# Fitting a nanobody to an AraC-type domain

The surface this nanobody covers combines strands, neighbouring loops and a short stretch of helix, with nonpolar side chains lying among charged ones. It belongs to a bacterial AraC-type arabinose-binding/dimerisation domain-containing protein. Every structure and binding verdict here comes from computation, not experiment.

Target sequence: MPRLIEQPVIVKAAGNKPKQIEEFVGRVNSGDESISIARMVSPGGWVEPAQTPDFREMSVVLKGTLQVETREGICEVKAGQAIVLEPGEWVRYSTPDPDGAEYIAVCTPAFSPETVHRDEES

Starting nanobody: EVQLLESGGGEVQPGGSLRLSCAASGFTISSYVMSWYRQAPGKQREWVSTIWPNGKTYYAESVKGRFTISRDNAKNTLYLQMSSLRAEDTAVYYCAKGLIILGLGNGWRVEPDYWGQGTLVTVKP

Modelled complex:
Amino acid sequence: MPRLIEQPVIVKAAGNKPKQIEEFVGRVNSGDESISIARMVSPGGWVEPAQTPDFREMSVVLKGTLQVETREGICEVKAGQAIVLEPGEWVRYSTPDPDGAEYIAVCTPAFSPETVHRDEES
Amino acid sequence: EVQLLESGGGEVQPGGSLRLSCAASGFTISSYVMSWYRQAPGKQREWVSTIWPNGKTYYAESVKGRFTISRDNAKNTLYLQMSSLRAEDTAVYYCAKGLIILGLGNGWRVEPDYWGQGTLVTVKP
């Protein structure tokens, strides 16, 4: 039976500026543990603490640019593009565009604070 | 503007039942962690029960088996069904909206950011 998710759960994100996460599917809204799906609306100049997650994270950018810093350098993910980060990869996300960015983040297994492993300087 | 308006309090005999309601406006209750707290005269406010967006519920040990938290998303209203009431349940009952916050620590953290005015429940001796 299909299940309509009528509303996301609202989660306040980590980072240097206020950012709101809308989780539609995942541990705290739908109860799913195998996957999470969230809409991210980031302000311009937002920078997240670096992290080394135990989960795979896939992001598709709908508007603006998501900047993805890894140990191999910086990758810019523009609207219409996506990026896949494998478990165990060190990453720092930011949205430097003054207008910010909108993107969908998918995590497998579902996102949790216990598995994201953010760096302590955050 | 966020508002929480509790109702349903009153006087009841020991062993009786009441249902409290908390009508919410300015936000969608299913998107936040919702809780009931209570404060007896001369006592500190204490946690009673919580319902998460995913439907999981939690209760203070003192009310387990007697109180049931629930919500009606269509009416944007939180409920507390109280049964087998005792004199020590006499208190002002408050509805609270909780925001899930990701930060430096592990685990899901919840911070109450809005409270209702409360509704008085009196259980007669």
């Amino acid at each position: 039976m299909p299940r309509l998710i009528e509303q996301p759960v609202i989660v306040k994100a980590a980072g240097n500026k206020p950012k709101q996460i809308e989780e539609f599917v995942g541990r705290v809204n739908s109860g799913d543990e195998s996957i999470s799906i969230a809409r991210m609306v980031s302000p311009g100049g937002w920078v997240e603490p670096a992290q080394t997650p135990d989960f795979r994270e896939m992001s598709v950018v709908l508007k603006g640019t998501l900047q993805v810093e890894t140990r191999e350098g910086i990758c810019e993910v523009k609207a219409g593009q996506a990026i896949v980060l494998e478990p165990g990869e060190w990453v720092r996300y930011s949205t430097p565009d003054p207008d910010g960015a909108e993107y969908i983040a998918v995590c497998t297994p579902a996102f949790s604070p216990e598995t994201v492993h953010r760096d302590e300087e955050s | 503007e966020v508002q929480l308006l509790e109702s349903g309090g009153g006087e009841v005999q020991p062993g009786g039942s009441l249902r409290l309601s908390c009508a919410a406006s300015g936000f969608t209750i299913s998107s936040y962690v919702m809780s009931w707290y209570r404060q007896a005269p001369g006592k500190q406010r204490e946690w009673v029960s919580t319902i998460w967006p995913n439907g999981k519920t939690y209760y203070a040990e003192s009310v387990k088996g007697r109180f049931t938290i629930s919500r009606d998303n269509a009416k944007n209203t939180l409920y507390l069904q109280m049964s087998s009431l005792r004199a020590e349940d006499t208190a002002v009952y408050y509805c609270a909206k909780g925001l899930i916050i990701l930060g430096l620590g592990n685990g899901w953290r919840v911070e109450p950011d809005y409270w209702g005015q409360g509704t008085l429940v009196t259980v007669k001796p």

All three binding loops take part: CDR1 lies along target residues Gln7 to Ile10, CDR2 sits around target Val28, and CDR3 reaches from target Lys12 to the helix at Pro113 and Glu114. Each trial mutates the current lead, the best nanobody so far.

## 1. G103L, L104S, N106G and G107R

In CDR3, Gly103, Leu104 and Asn106 graze target Arg118, Glu120 and the helix respectively, while the Gly107 backbone hydrogen-bonds to target Glu114. What happens when all four change?

Result: A large predicted loss. No reliable binding arrangement emerges, so the cause stays open.

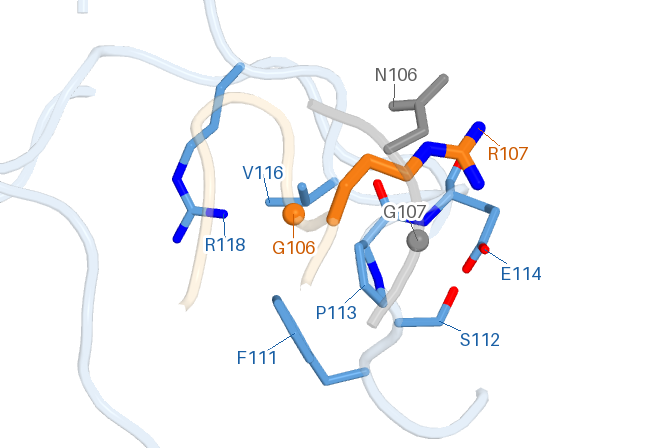
G107R and N106G overlaid on the earlier pose near target Pro113 and Glu114, with old side chains gray, new ones orange and target residues blue. Here and below, any dashes link polar atoms that lie close in one sampled model; the discussion ignores those that don't recur across predictions.

## 2. S31F, L99M, I101E and G107Y

CDR1's Ser31 hydrogen-bonds to the target backbone at Pro8 and Ile10. In CDR3, Leu99 and Ile101 touch target Lys12, and Gly107 bonds to target Glu114. How do these replacements fare?

Result: They are expected to reduce affinity. Phe31 meets target Glu6 and Gln7, Met99 and Glu101 keep touching target Lys12, and Tyr107 skims target Pro113. Hydrogen bonds lost at positions 31 and 107 may outweigh a new salt bridge from binder Lys56 to target Glu33.

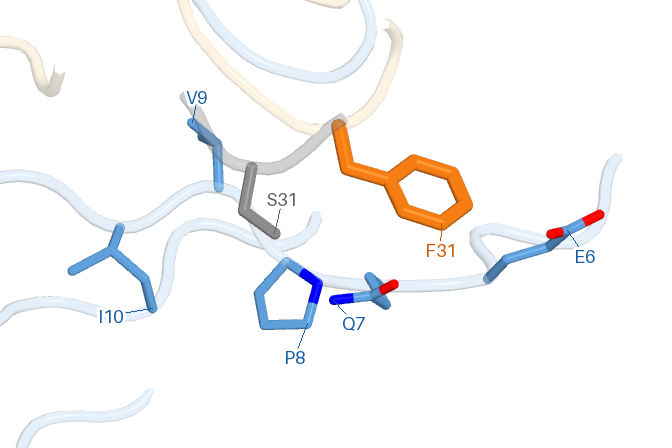
S31F beside target residues Glu6 to Ile10.

## 3. L104F and W108Y

CDR3's Leu104 grazes target Glu120, while Trp108 covers target Arg27, Val28 and Phe111 to Pro113. What comes of adding one aromatic side chain and shrinking another?

Result: A predicted gain, making this the current lead. Phe104 reaches target Pro49, Glu120 and Glu121, and Tyr108 meets target Val11, Val28 and Pro113. Binder Leu102 adds a backbone hydrogen bond with target Ala14, suggesting that the pair seats the loop better.

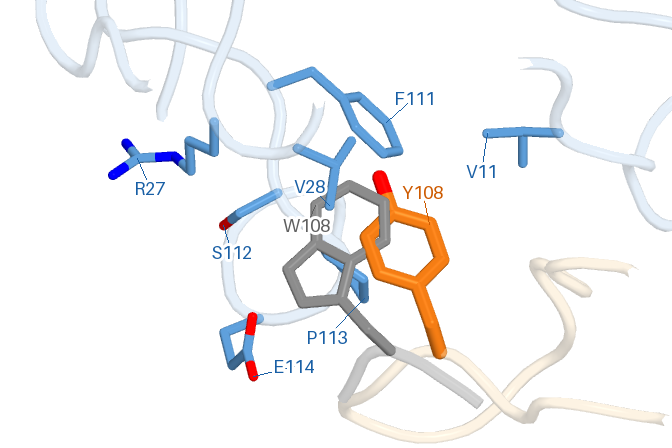
W108Y among target Val11, Val28, Phe111 and Pro113.

## 4. L102W

CDR3's Leu102 pairs its backbone with target Lys12 and Ala14 and rests against target Phe111, Pro113 and Arg118. How does tryptophan compare?

Result: It is predicted to be highly damaging, and no dependable pose appears. The bulky indole may not fit while the backbones stay paired.

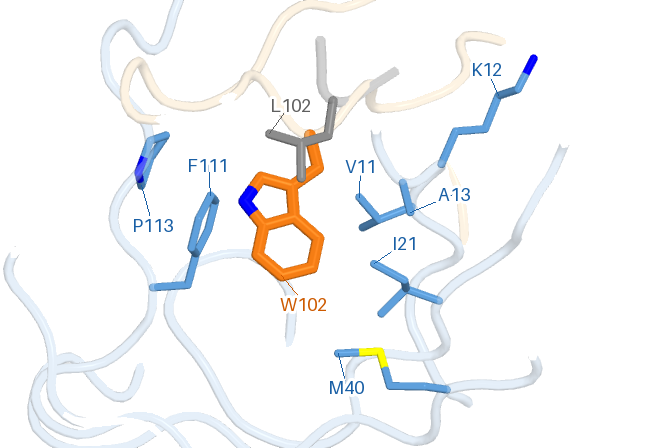
L102W near target Lys12, Phe111 and Pro113.

## 5. S30G

CDR1's Ser30 only brushes target Gln7. What does removing its side chain do?

Result: The mutation is expected to enhance affinity and is carried forward. Gly30 lightly touches target Gln7, Pro8 and Asn29, while binder Phe104 leaves target Glu120. These contacts do not explain the gain, though glycine's backbone freedom might.

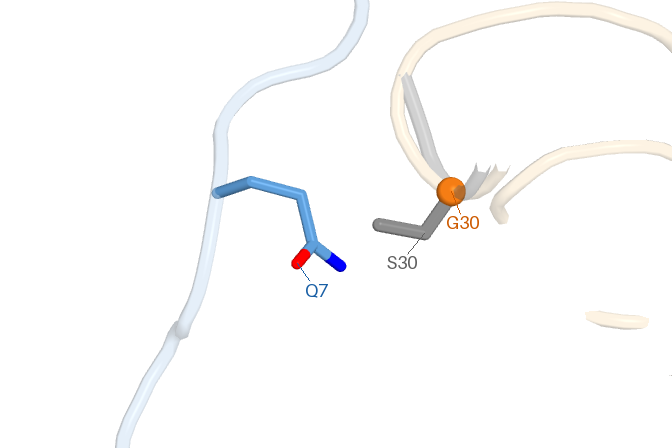
S30G beside target Gln7.

## 6. T28L and I100L

CDR1's Thr28 touches target Gln7, and CDR3's Ile100 lies against target Val11, pairing backbones with Lys12. What if both become leucine?

Result: The variant scores about level with the current lead and is not kept. Leu28 only grazes target Gln7. Leu100 adds target Val28 and retains the old contacts, plausibly because its size and chemistry are similar.

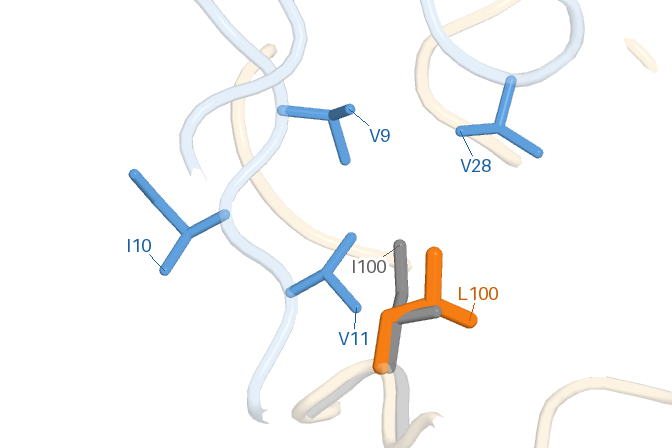
I100L near target Val11 and Val28.

## 7. N54F

CDR2's Asn54 hydrogen-bonds to the target backbone at Arg27 and Val28 and touches Asn29. How does an aromatic ring fare here?

Result: It is predicted to destabilize the complex greatly. Phe54 touches target Val28 and Asn29, but the hydrogen bonds vanish and binder Trp52 leaves target Val28. This target loop probably prefers a hydrogen-bond donor.

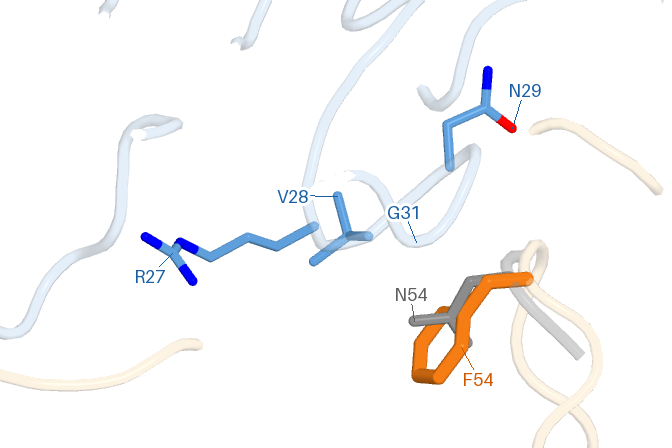
N54F beside target Arg27, Val28 and Asn29.

## 8. T28L

Binder Thr28 rests against target Gln7. What does leucine do on its own?

Result: It is predicted to be tolerated, with no clear gain, and is not adopted. The contact becomes marginal, suggesting that it contributes little.

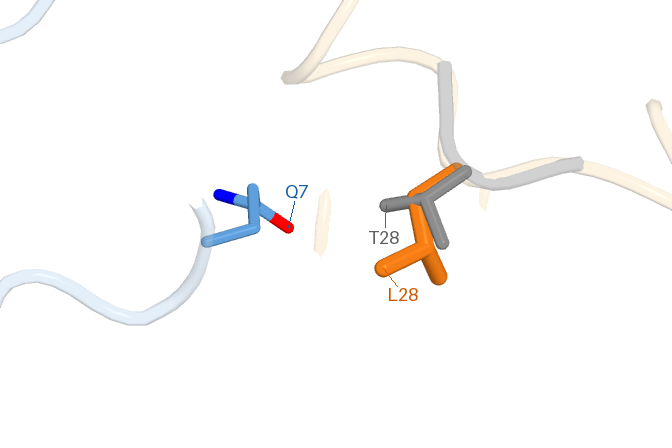
T28L beside target Gln7.

## 9. L99V

CDR3's Leu99 now only skims target Lys12. Does a shorter, branched side chain change anything?

Result: Predicted affinity is essentially unchanged, and the current lead stands. Val99 meets target Lys12 more fully, apparently to little effect.

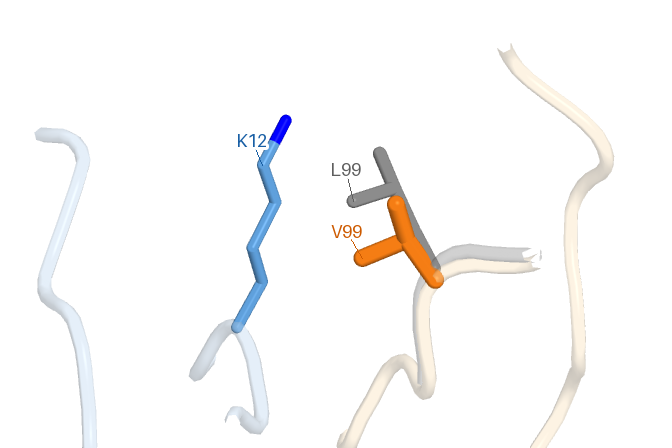
L99V beside target Lys12.

## 10. W52Y and N106G

CDR2's Trp52 leans on target Val28, and CDR3's Asn106 on target Glu114. What follows when both shrink?

Result: The variant scores far below the current lead. Tyr52 finds no lasting contact, and Gly106 merely brushes target Pro113. Lost packing at either site could be responsible.

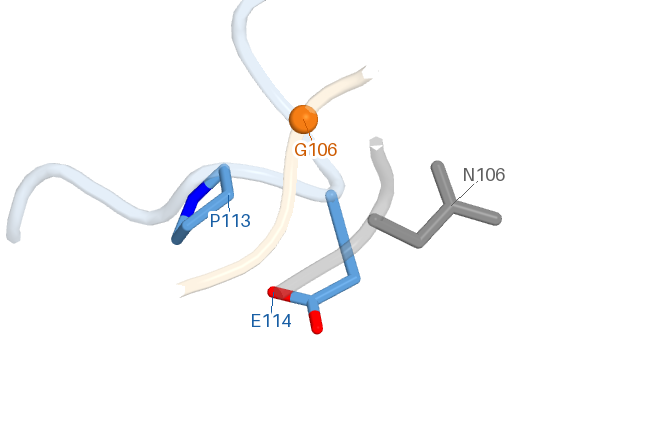
N106G near target Pro113 and Glu114.

## 11. S31N, G103L, F104P and Y108F

Binder Ser31 hydrogen-bonds to target Pro8 and Ile10, and Gly103 to target Arg118. Binder Phe104 touches target Pro49, and Tyr108 target Val11, Val28 and Pro113. How does the interface respond?

Result: A large predicted loss, with a shifted pose. Phe108 gains backbone bonds to target Ser112 and Glu114, but Asn31 and Leu103 lack the former hydrogen bonds and Pro104 leaves target Pro49. The rearrangement seems to cost more than it returns.

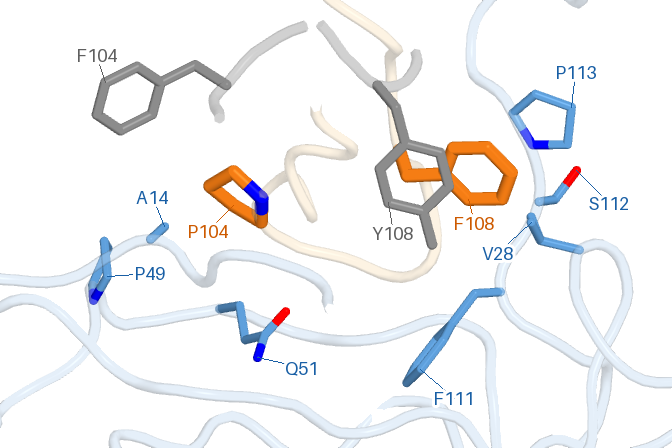
Y108F and F104P with target Val28, Pro49, Gln51 and Pro113.

## 12. G30L and I101V

Binder Gly30 grazes target Gln7, Pro8 and Asn29, and Ile101 touches target Lys12. What if one grows and the other shrinks?

Result: The pair is expected to reduce affinity. Leu30 meets target Gln7 and Val101 keeps its partner, but binder Leu102 loses target Ala14 and Arg118. That indirect disturbance may be the cause.

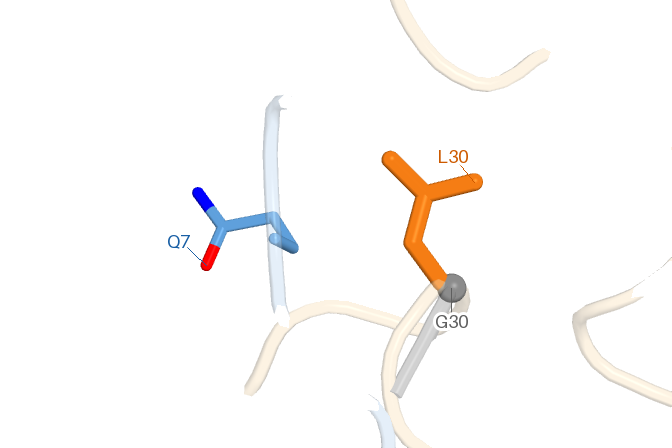
G30L beside target Gln7.

## 13. L102I and Y108L

Binder Leu102 lies against target Phe111, Pro113 and Arg118, and Tyr108 against target Val11, Val28 and Pro113. How do other hydrophobic shapes compare?

Result: They score far below the current lead, and the nanobody cannot be placed reliably. Shape probably matters here as well as hydrophobicity.

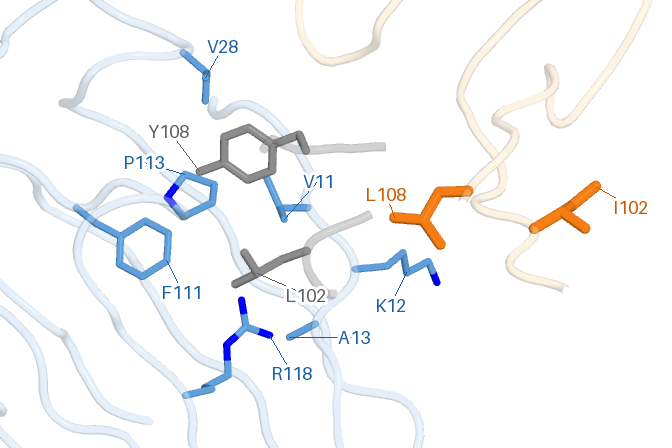
L102I and Y108L overlaid on the earlier pose near target Val28, Phe111 and Pro113.

## 14. S31F and Y108V

Binder Ser31 bonds to target Pro8 and Ile10, while Tyr108 spans target Val11, Val28 and Pro113. What happens if CDR1 gains a ring and CDR3 gives one up?

Result: Affinity is expected to fall sharply. With no trustworthy pose, contacts cannot show which mutation matters more.

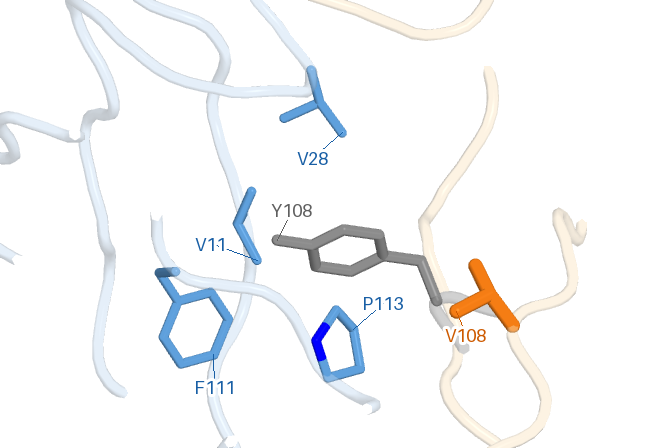
Y108V overlaid on the earlier pose among target Val11, Val28, Phe111 and Pro113.

## 15. T28L, L99V, G107A and P112I

Binder Thr28 touches target Gln7. In CDR3, Leu99 skims target Lys12, Gly107 skims the helix, and Pro112 has no persistent target partner. What do these four mutations do together?

Result: The combination is predicted to be advantageous and becomes the current lead. Leu28 and Val99 contact target Gln7 and Lys12 respectively, Ala107 grazes target Pro113, and Ile112 remains without a partner. Binder Phe104 regains target Glu120, and Tyr108 trades target Val11 for Phe111. Since T28L and L99V are each neutral alone, the other two may reshape CDR3, though neither is isolated.

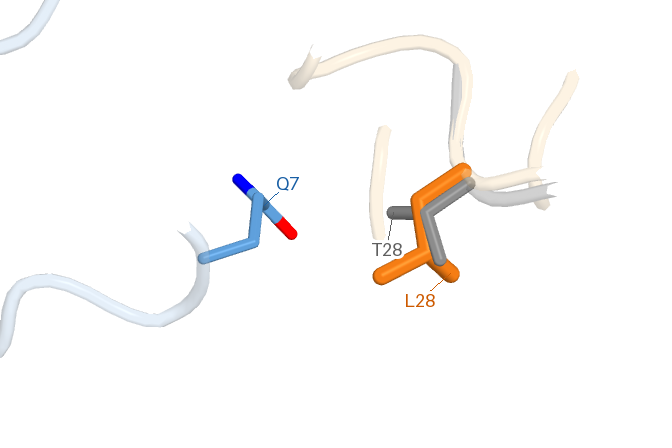
T28L next to target Gln7.

## 16. I100D and G103E

Binder Ile100 covers target Val11 and pairs with Lys12, while the Gly103 backbone bonds to target Arg118. How do acidic side chains fare near these basic residues?

Result: A large predicted loss, with no credible pose. Burying a charge against valine or restricting the loop at glycine could each contribute.

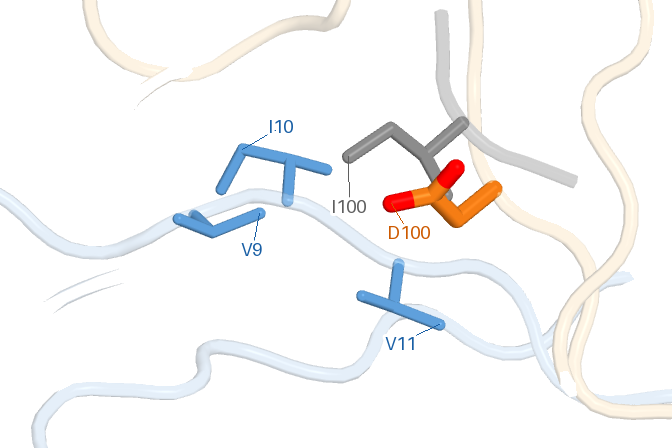
I100D beside target Val9, Ile10 and Val11.

## 17. N54D and L102Y

Binder Asn54 hydrogen-bonds to target Arg27 and Val28, and Leu102 to target Lys12 and Ala14. What do aspartate and tyrosine bring?

Result: They are predicted to destabilize the complex strongly. Asp54 retains only target Asn29, and Tyr102 loses target Ala14 and Arg118. Aspartate's lack of a side-chain donor and tyrosine's bulk are both plausible causes.

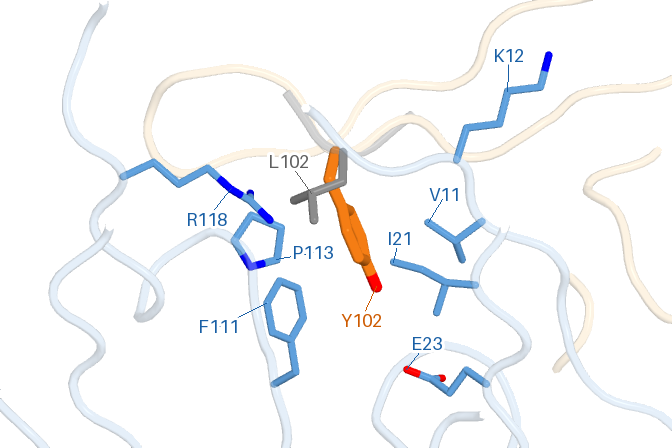
L102Y among target Val11, Lys12, Phe111 and Pro113.

## 18. N106G and Y108F

Binder Asn106 touches target Glu114, and Tyr108 target Val28, Phe111 and Pro113. What is the effect of removing a side chain and a hydroxyl?

Result: The variant scores far below the current lead. Gly106 leaves target Glu114, Phe108 leaves target Phe111, and binder Gly103 loses its bond to target Arg118. CDR3 may sit less securely.

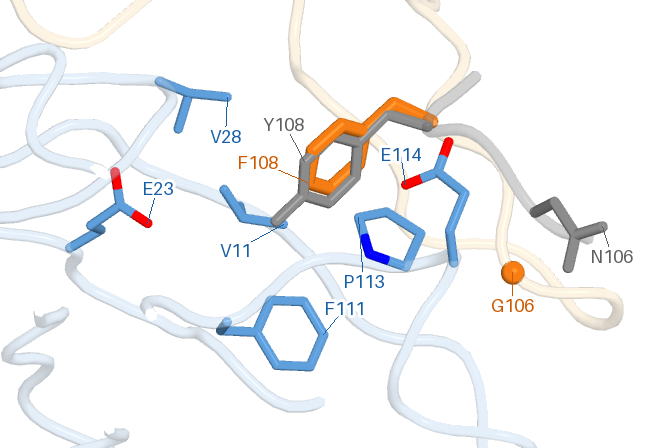
Y108F and N106G near target Val28, Phe111, Pro113 and Glu114.

## What the predictions favor

The best design comes from trial 15 and scores far above the start, with a confidently modelled interface. It carries T28L, S30G, L99V, L104F, G107A, W108Y and P112I.

Final nanobody: EVQLLESGGGEVQPGGSLRLSCAASGFLIGSYVMSWYRQAPGKQREWVSTIWPNGKTYYAESVKGRFTISRDNAKNTLYLQMSSLRAEDTAVYYCAKGVIILGFGNAYRVEIDYWGQGTLVTVKP

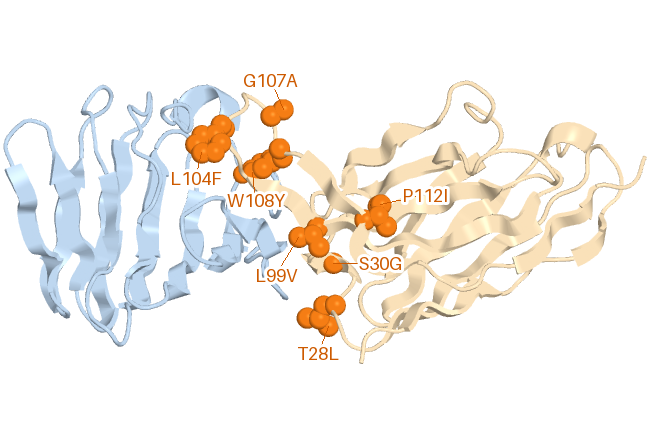
The final complex, with the target pale blue, the binder pale orange and side chains that differ from the start as orange spheres.

The predictions favor a binder that hydrogen-bonds to the target's backbone and covers the adjacent nonpolar surface with well-sized side chains. Single mutations give the clearest preferences: an amide at binder position 54, leucine over tryptophan at 102, and glycine over serine at 30. Positions 28 and 99 tolerate the aliphatic swaps tried.

Less directly, combined mutations favor binder Ser31 for hydrogen bonding, Trp52 against target Val28, an aliphatic residue at 100 over target Val11, and the aromatic pair Phe104 and Tyr108. They also favor keeping binder Gly103 and Asn106, since every variant replacing either shows a large predicted loss, though always alongside other changes. The predictions argue against acidic residues at 54, 100 or 103, aliphatic residues at 108, and added bulk that sacrifices hydrogen bonds to the target's backbone.